# Redesigning an antibody Fv against a RelE/ParE toxin

The target is a bacterial type II toxin-antitoxin system RelE/ParE family toxin.

Target sequence: MKLVIVPPALAELQDAADHYALQGGIKLGADFVAEFERVANLLLTIPQLGSPAHGARRYFMSKFPYCVIYQVIPDEVRILAVAHQRRRPGYWRGRNTKI

Starting antibody, numbered sequentially along each chain: VH: DVQLQESGPSLVKPSQTLSLTCSVTGDSSTINWWSWIRKFPGNRLEYMGFVLSNGTTLYNPSLKSRISITRDTSKNQYYLDLNSVTTEDTATYYCANWLLPYWGQGTLVTVSA VL: DIVLTQSPATLSVTPGNSVSLSCRASQSVGKRLHWYQQKSHESPRLLIKYATTRFSGIPSRFSGSGSGTDFTLSINSVETEDFGMYFCQQFNSDHATFGGGTKLEIK

Structure prediction before any mutation:
């Protein structure tokens, strides 16, 4: 089981990490990235853990107001979005890629 | 599959500017948080500065008056400029990414008259 | 600056034995401490992140413990490939700082 982060999701992860680093110093930005990594590893272990959301699955980050939007395909967890909770649900539709 | 390579002069005279390039190649699913770190003779490590994905820099306060970290995202290159060097700036200089398990290969820069 | 004091400066060990390396911070860093290994003529590599979490691909003989000010890197059954320098790094302050290192060498 491997992890793939689609380019729009990577950009969102980068933007969020930058935001927290500027807001609270490198420690806060690093904490955000570490929480994302913890969630990503959890989803690799238990891919069905998130709830259905607009053709994908959603899992909320416990320490930050973000959720991880992902799909499960054979041997892969694909991260479609790293979404602030205030973003419109389903804005990530169309990021699914066939493998 | 990501490679980091530092490049630049190996000898710089006192009072000049030390300028280095970090070239990043290969495929990466990583946060574009890039830093410069140096190792002095005697194995002491010093974190120099950090550039965020949006280009904003966070510098070591002890170097803030002399350091500039810049980038060219089209070339995937990151630059270090350290002004007004002295012999105490002699070190091996590394670039690194926050998420990658390893630093670049390192380049020794000697500051000598 | 947060000062990290690593001890011992040099640790001689026969392969197969276990060792513990100490890193002590001048003030609490919580768990915001990483451990790196640097072998001769190689780049540093990340071993342990956030004091206790082994990085992907790092052998299970490496483990980290501690929080606050006292941290330990343990190597169970040292192998010949483990000799080299070990550094701790904190990132709880406005900028990261490193310990002075511990040299692990063959006895």
């Amino acid at each position: 089981m491997k992890l793939v982060i689609v380019p729009p999701a990577l950009a969102e992860l980068q933007d969020a990490a930058d935001h927290y680093a500027l807001q609270g110093g490198i420690k806060l930005g690093a904490d955000f990235v570490a929480e994302f990594e913890r969630v990503a590893n959890l989803l690799l272990t238990i891919p069905q853990l998130g709830s259905p959301a607009h053709g994908a699955r959603r899992y909320f980050m416990s320490k930050f107001p973000y959720c991880v939007i992902y799909q499960v395909i054979p041997d892969e967890v694909r991260i479609l979005a790293v979404a602030h909770q205030r973003r419109r649900p389903g804005y990530w539709r169309g990021r699914n890629t066939k493998i | 599959d990501v490679q980091l390579q530092e490049s630049g002069p190996s000898l710089v005279k006192p009072s000049q500017t030390l300028s280095l390039t970090c070239s990043v190649t290969g495929d990466s699913s990583t946060i574009n948080w890039w830093s410069w770190i140096r190792k002095f003779p005697g194995n002491r490590l010093e974190y120099m500065g950090f550039v965020l994905s949006n280009g904003t820099t966070l510098y070591n306060p002890s170097l803030k008056s002399r350091i500039s970290i810049t980038r060219d995202t089209s070339k995937n290159q990151y630059y270090l400029d350290l002004n007004s060097v002295t012999t105490e700036d002699t070190a091996t200089y590394y670039c690194a990414n926050w998420l990658l398990p390893y630093w670049g290969q390192g380049t020794l820069v000697t500051v000598s008259a | 600056d947060i000062v990290l004091t690593q001890s011992p400066a040099t640790l001689s060990v026969t392969p197969g034995n276990s060792v513990s390396l100490s890193c002590r911070a001048s003030q609490s860093v919580g768990k915001r401490l990483h451990w790196y290994q640097q072998k001769s003529h190689e780049s540093p590599r990340l071993l342990i992140k956030y004091a206790t979490t082994r990085f992907s691909g790092i052998p299970s003989r490496f483990s980290g413990s501690g929080s606050g000010t006292d941290f330990t890197l343990s190597i169970n059954s040292v192998e010949t490939e483990d000799f080299g320098m070990y550094f701790c790094q904190q990132f709880n302050s406005d900028h990261a700082t490193f310990g002075g290192g511990t040299k692990l060498e063959i006895k």

Nothing here was measured in a lab; all structures and binding effects are computational predictions.

## Around target Asp31 and Ile26

Round 1 tried heavy-chain p.Ile31Glu + light-chain p.Arg32Trp, and predicted binding fell far below that of the running best, the starting design. Heavy-chain Ile31 in CDR-H1 had rested against target Leu13, Gln14 and Val33, while light-chain Arg32 in CDR-L1 formed a salt bridge with target Asp31. The variant could not be placed reliably on the toxin. Putting a charge on a greasy patch or losing the bridge could each have contributed.

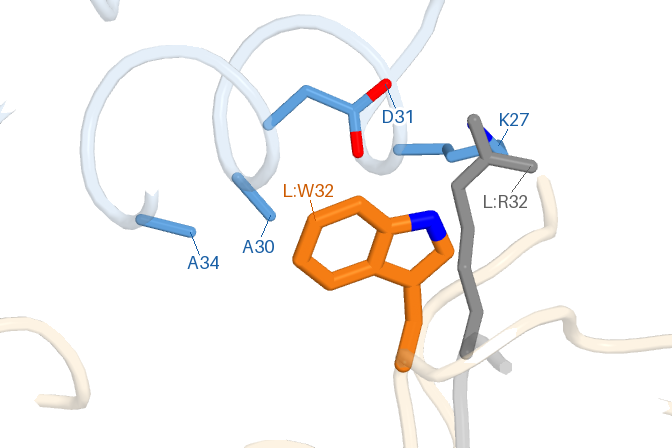
Light-chain p.Arg32Trp near target Lys27, Ala30, Asp31 and Ala34, with the old side chain gray, the new one orange and target residues blue. In every panel, a dashed line is a polar contact in that particular model; the text counts only contacts that most of the models share.

In round 2, the affinity of heavy-chain p.Phe50Asp + light-chain p.Arg32Asp was estimated to be lower than that of the running best. Light-chain Asp32 gained a salt bridge to target Lys27 but now faced the like charge of target Asp31, merely moving the repulsion that arginine had with Lys27. Light-chain Tyr50 lost its hydrogen bonds to target Asp31. In CDR-H2, heavy-chain Asp50 only grazed target Ile26, a hydrophobic residue that phenylalanine had covered.

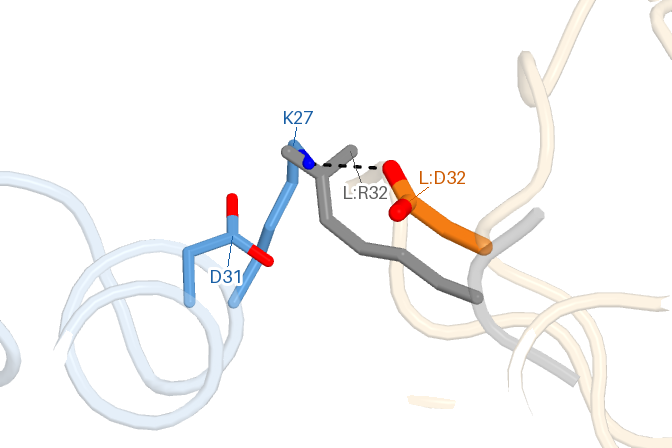
Light-chain p.Arg32Asp beside target Lys27 and Asp31.

## The aromatic residues and their neighbors

In round 3, heavy-chain p.Trp33Val + p.Trp98Tyr was predicted to hinder binding severely. Heavy-chain Trp33 in CDR-H1 had spanned target Ala17, Ala21, Ile26 and Gly29 and hydrogen-bonded to Asp18. Heavy-chain Trp98 in CDR-H3 had touched target Ile26 and Ala30. No dependable complex emerged. Valine has neither the reach nor the hydrogen-bond donor of tryptophan, though this round could not separate the mutations.

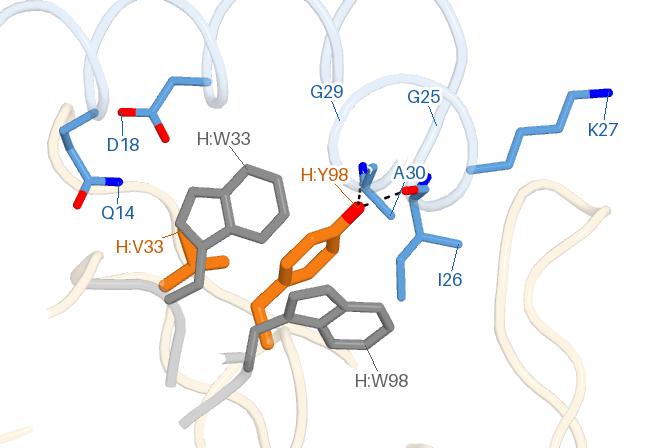
Heavy-chain p.Trp33Val + p.Trp98Tyr among target Asp18, Ile26, Gly29 and Ala30.

Round 4's light-chain p.Lys49Asn + p.Phe91Ile appeared binding-neutral in the model. The light-chain framework salt bridge from Lys49 to target Glu37 vanished, and position 91 in CDR-L3 gave up target Ala30 for a faint touch on Lys27. Light-chain Tyr50 also lost hydrogen bonds to the target backbone, while light-chain Asp94 gained contact with target Ile26. The losses may have been minor or offset. Neither mutation was kept.

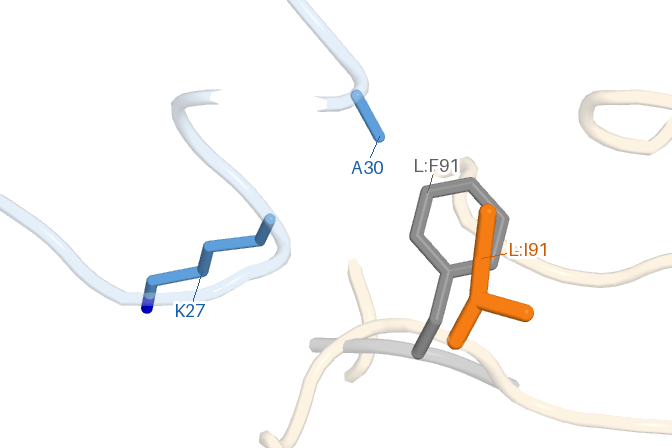
Light-chain p.Phe91Ile near target Lys27 and Ala30.

In round 5, heavy-chain p.Ser28Val + p.Leu52Glu was predicted to underperform the running best by a wide margin. Heavy-chain Ser28 had only brushed target Leu10, but Leu52 in CDR-H2 had lain against target Asp18, Ala21 and Leu22. The variant found no convincing binding position. A glutamate beside an aspartate and nonpolar side chains is the likelier culprit, although it was not tested alone.

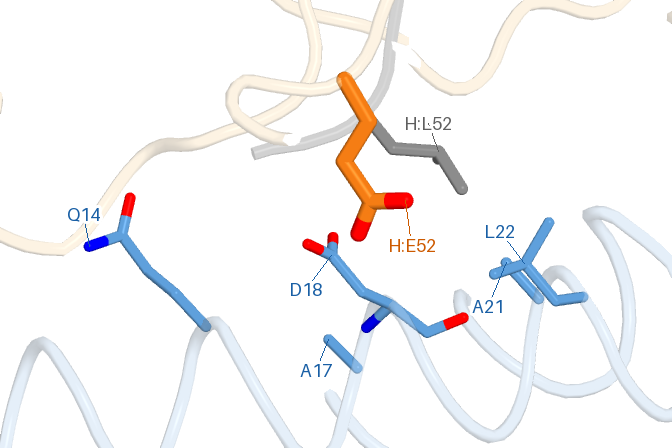
Heavy-chain p.Leu52Glu, laid onto the earlier design's pose, near target Asp18, Ala21 and Leu22.

## Light-chain CDR-L1

Round 6 tested light-chain p.Arg32His, whose affinity was estimated to be higher than that of the running best. Histidine nestled against target Lys27 and Asp31 and replaced the salt bridge to Asp31 with a hydrogen bond. Being mostly uncharged, it probably suited this mixed-charge spot because it repelled neither neighbor, unlike arginine or aspartate. Heavy-chain Leu58 also came into contact with target Ile26. This variant became the running best.

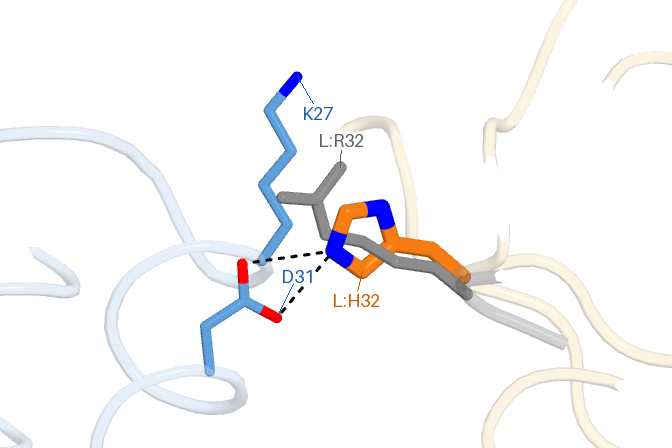
Light-chain p.Arg32His beside target Lys27 and Asp31.

## Heavy-chain CDR-H1 and CDR-H2

In round 7, heavy-chain p.Trp33Leu + p.Leu58Phe was computed to hinder binding greatly. Heavy-chain Leu33 only skimmed target Gln14, Ala17 and Asp18, losing the hydrogen bond to Asp18 and the contacts with Ala21 and Gly29. Heavy-chain Phe58 in CDR-H2 met target Leu22 instead of Ile26. Leucine seemed too small to stand in for the indole ring, though the phenylalanine may have shared the blame.

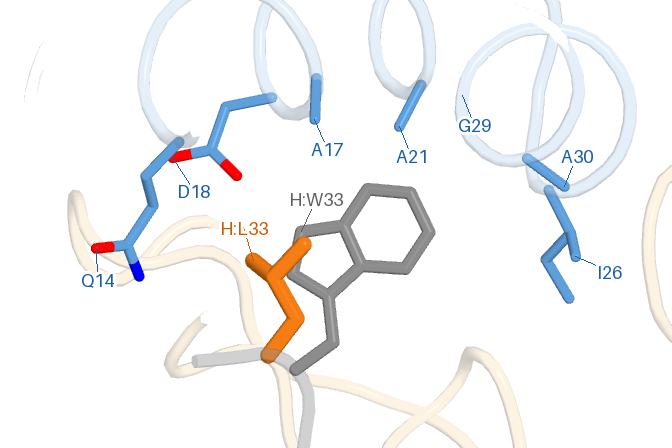
Heavy-chain p.Trp33Leu among target Ala17, Asp18, Ala21 and Gly29.

Round 8's heavy-chain p.Leu58Tyr + p.Leu100Ala appeared to favor binding in the model. Heavy-chain Tyr58 touched target Ile26, as leucine had, and position 100 made no lasting target contact before or after. Heavy-chain Asn32 gained a backbone hydrogen bond with target Gln14. These contacts explain little: a broader ring over Ile26 or an indirect shift from the smaller alanine might have helped. Both mutations entered the running best.

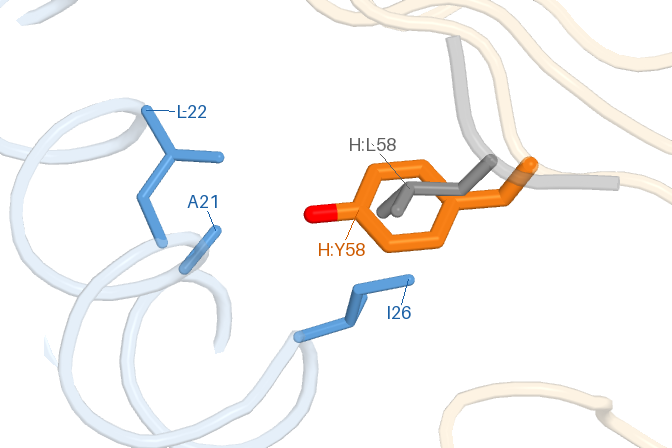
Heavy-chain p.Leu58Tyr near target Ala21, Leu22 and Ile26.

In round 9, heavy-chain p.Trp33Met was predicted to bind far more weakly than the running best. Methionine reached target Ala17 and Asp18, but lost Ala21, Gly29 and the hydrogen bond to Asp18. Heavy-chain Ser53 and Asn54 lost their backbone hydrogen bonds to target Asp18, though Ser53 gained another kind, and Asn32 lost a bond to target Gln14. This lone mutation showed that Trp33 mattered. Its flat ring and NH group probably anchored the site in a way that methionine, leucine and valine could not.

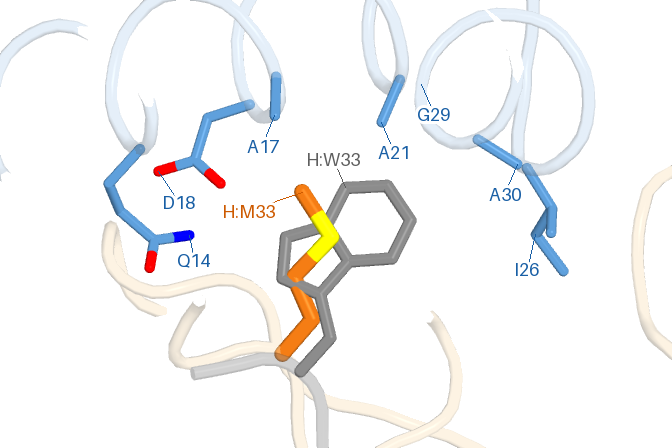
Heavy-chain p.Trp33Met among target Ala17, Asp18, Ala21 and Gly29.

## The target helix from Ile26 to Ala34

In round 10, the affinity of heavy-chain p.Tyr58Asn + light-chain p.Tyr50Asp was estimated to be below that of the running best. Heavy-chain Asn58 let go of target Ile26. Light-chain Tyr50 in CDR-L2 had hydrogen-bonded to target Asp31 and the backbone of Ala30 and Asp31, and leaned on Ala34. Aspartate kept only a glancing touch on Ala34 and brought negative charge toward an acidic surface. Light-chain Asn92 also lost its hydrogen bond to target Lys27. Losing either tyrosine could explain the drop.

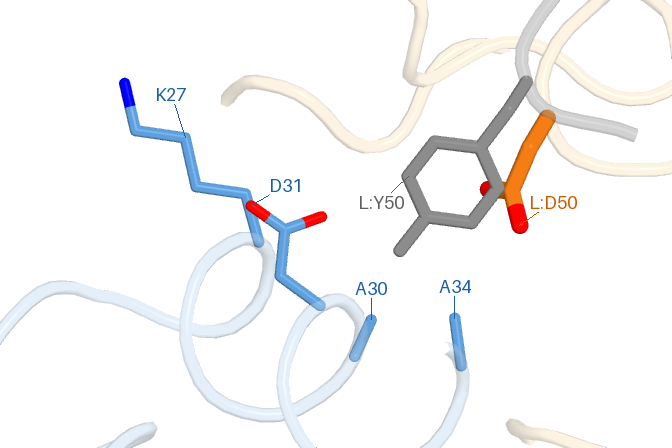
Light-chain p.Tyr50Asp near target Ala30, Asp31 and Ala34.

In round 11, heavy-chain p.Thr56Asn + p.Trp98Tyr was predicted to be binding-neutral. Heavy-chain Asn56 in CDR-H2 made fuller contact with target Leu22 than threonine had, while Tyr98 held target Ile26 but lost Ala30. The pair was not kept. A smaller aromatic seemed tolerable at heavy-chain 98, which pointed to p.Trp33Val as the main problem in round 3.

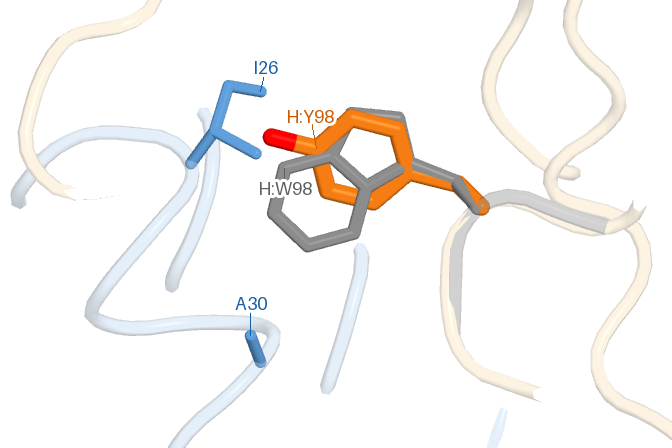
Heavy-chain p.Trp98Tyr near target Ile26 and Ala30.

Round 12's heavy-chain p.Phe50Leu + p.Trp98Tyr appeared to favor binding in the prediction. Both new side chains lay against target Ile26, and light-chain His32 regained close contact with target Asp31, as it also had in rounds 9 to 11. Leucine, unlike the earlier aspartate, kept heavy-chain 50 hydrophobic, and the two smaller residues may have fitted better around Ile26. Round 11 hinted that leucine made the difference, but it was never isolated. Both mutations joined the running best.

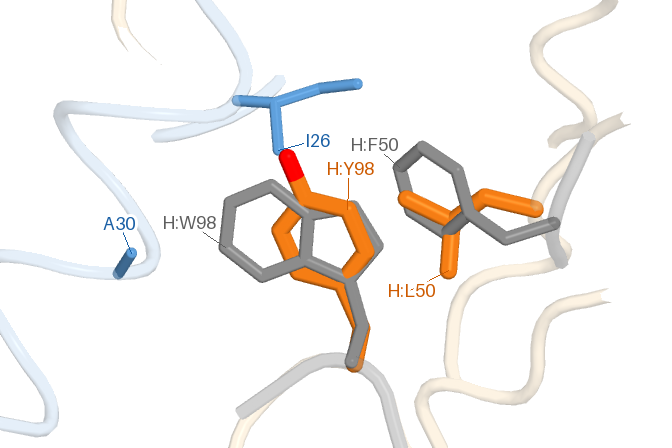
Heavy-chain p.Phe50Leu + p.Trp98Tyr near target Ile26 and Ala30.

## Light-chain CDR-L3 and the heavy-chain rim

In round 13, heavy-chain p.Ile31Glu + light-chain p.Asp94Pro fell far short of the running best in predicted binding. Heavy-chain Glu31 kept target Val33 but lost Leu13 and Gln14, and neighboring Asn32 lost its hydrogen bonds to Gln14. Light-chain Asp94 had touched target Ile26 and hydrogen-bonded to its backbone, whereas proline hardly reached it. Heavy-chain Trp33 lost target Ile26 too. Both variants carrying p.Ile31Glu fared badly, suggesting that this patch disfavors charge, though each had a second mutation.

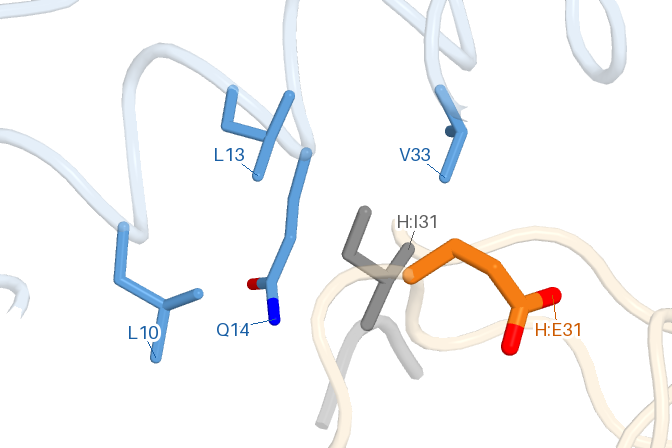
Heavy-chain p.Ile31Glu near target Leu13, Gln14 and Val33.

In round 14, the affinity of heavy-chain p.Thr56Ser + light-chain p.Asp94Phe was estimated to be lower than that of the running best. Light-chain Phe94 spread over target Ala21, Ile26 and the loop residue Gly25, but gave up the hydrogen bond to the Ile26 backbone. Heavy-chain Tyr58 lost target Ile26, and Ser56 loosened its contact with target Leu22. The added hydrophobic surface apparently did not repay these losses.

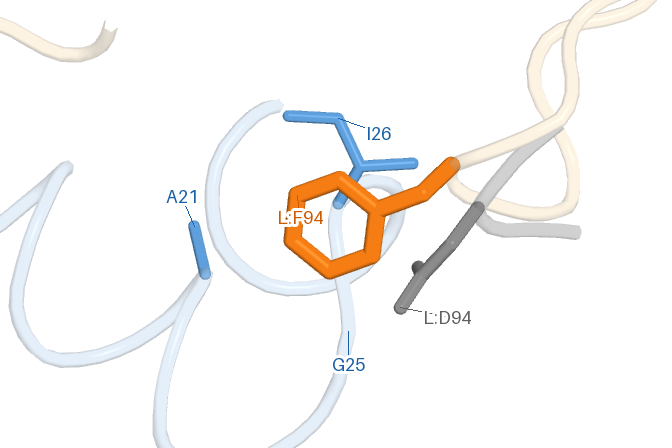
Light-chain p.Asp94Phe near target Ala21, Gly25 and Ile26.

In round 15, light-chain p.Asn92Tyr was predicted to be binding-neutral. Asparagine had hydrogen-bonded to target Lys27, while tyrosine lay along that lysine and formed a backbone hydrogen bond with it. The exchange seemed roughly even, and it was not kept.

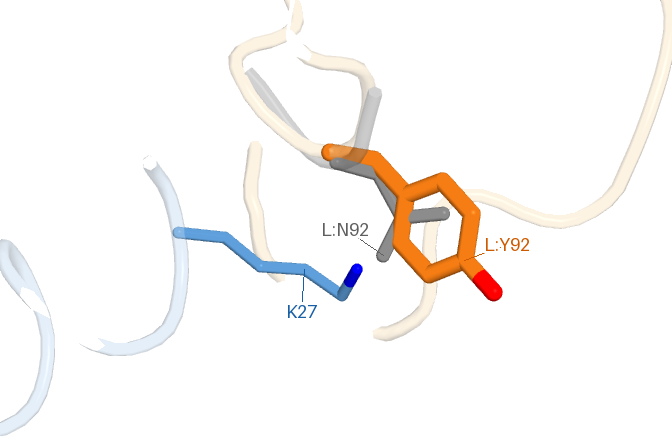
Light-chain p.Asn92Tyr beside target Lys27.

## What this target wants

The overall best design came from round 12 and carried heavy-chain p.Phe50Leu + p.Leu58Tyr + p.Trp98Tyr + p.Leu100Ala with light-chain p.Arg32His. Its interface was modelled with confidence, and its predicted binding was far better than at the start.

Final sequence: VH: DVQLQESGPSLVKPSQTLSLTCSVTGDSSTINWWSWIRKFPGNRLEYMGLVLSNGTTYYNPSLKSRISITRDTSKNQYYLDLNSVTTEDTATYYCANYLAPYWGQGTLVTVSA VL: DIVLTQSPATLSVTPGNSVSLSCRASQSVGKHLHWYQQKSHESPRLLIKYATTRFSGIPSRFSGSGSGTDFTLSINSVETEDFGMYFCQQFNSDHATFGGGTKLEIK

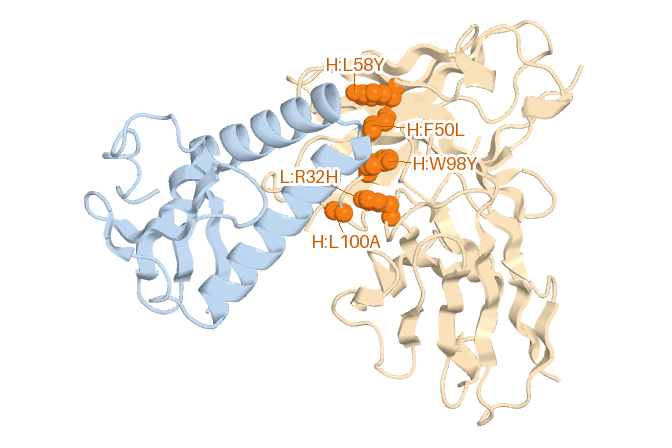
The final complex, with the target pale blue, the binder pale orange and side chains that differ from the start as orange spheres.

Above all, the predictions favor tryptophan at heavy-chain 33, lying across the target's small Ala17, Ala21 and Gly29 and hydrogen-bonding to Asp18. Heavy-chain Asn32, Ser53 and Asn54 support it with hydrogen bonds to target Gln14 and Asp18. Target Ile26 appears to want a hydrophobic and aromatic surround, here heavy-chain Leu50, Tyr58 and Tyr98, with light-chain Asp94 bonding to its backbone.

Beside target Lys27 and Asp31, the predictions favor a compact, largely neutral hydrogen-bonding residue, histidine, at light-chain 32, with light-chain Tyr50 retained nearby. Heavy-chain 31 and 52 seem best left hydrophobic. Light-chain 49, 91 and 92 looked more forgiving.

The clearest thing to avoid is an aliphatic replacement for heavy-chain Trp33. Acidic residues at heavy-chain 31, 50 or 52 and at light-chain 32 or 50 also accompanied weaker predicted binding, although that evidence came entirely from paired mutations.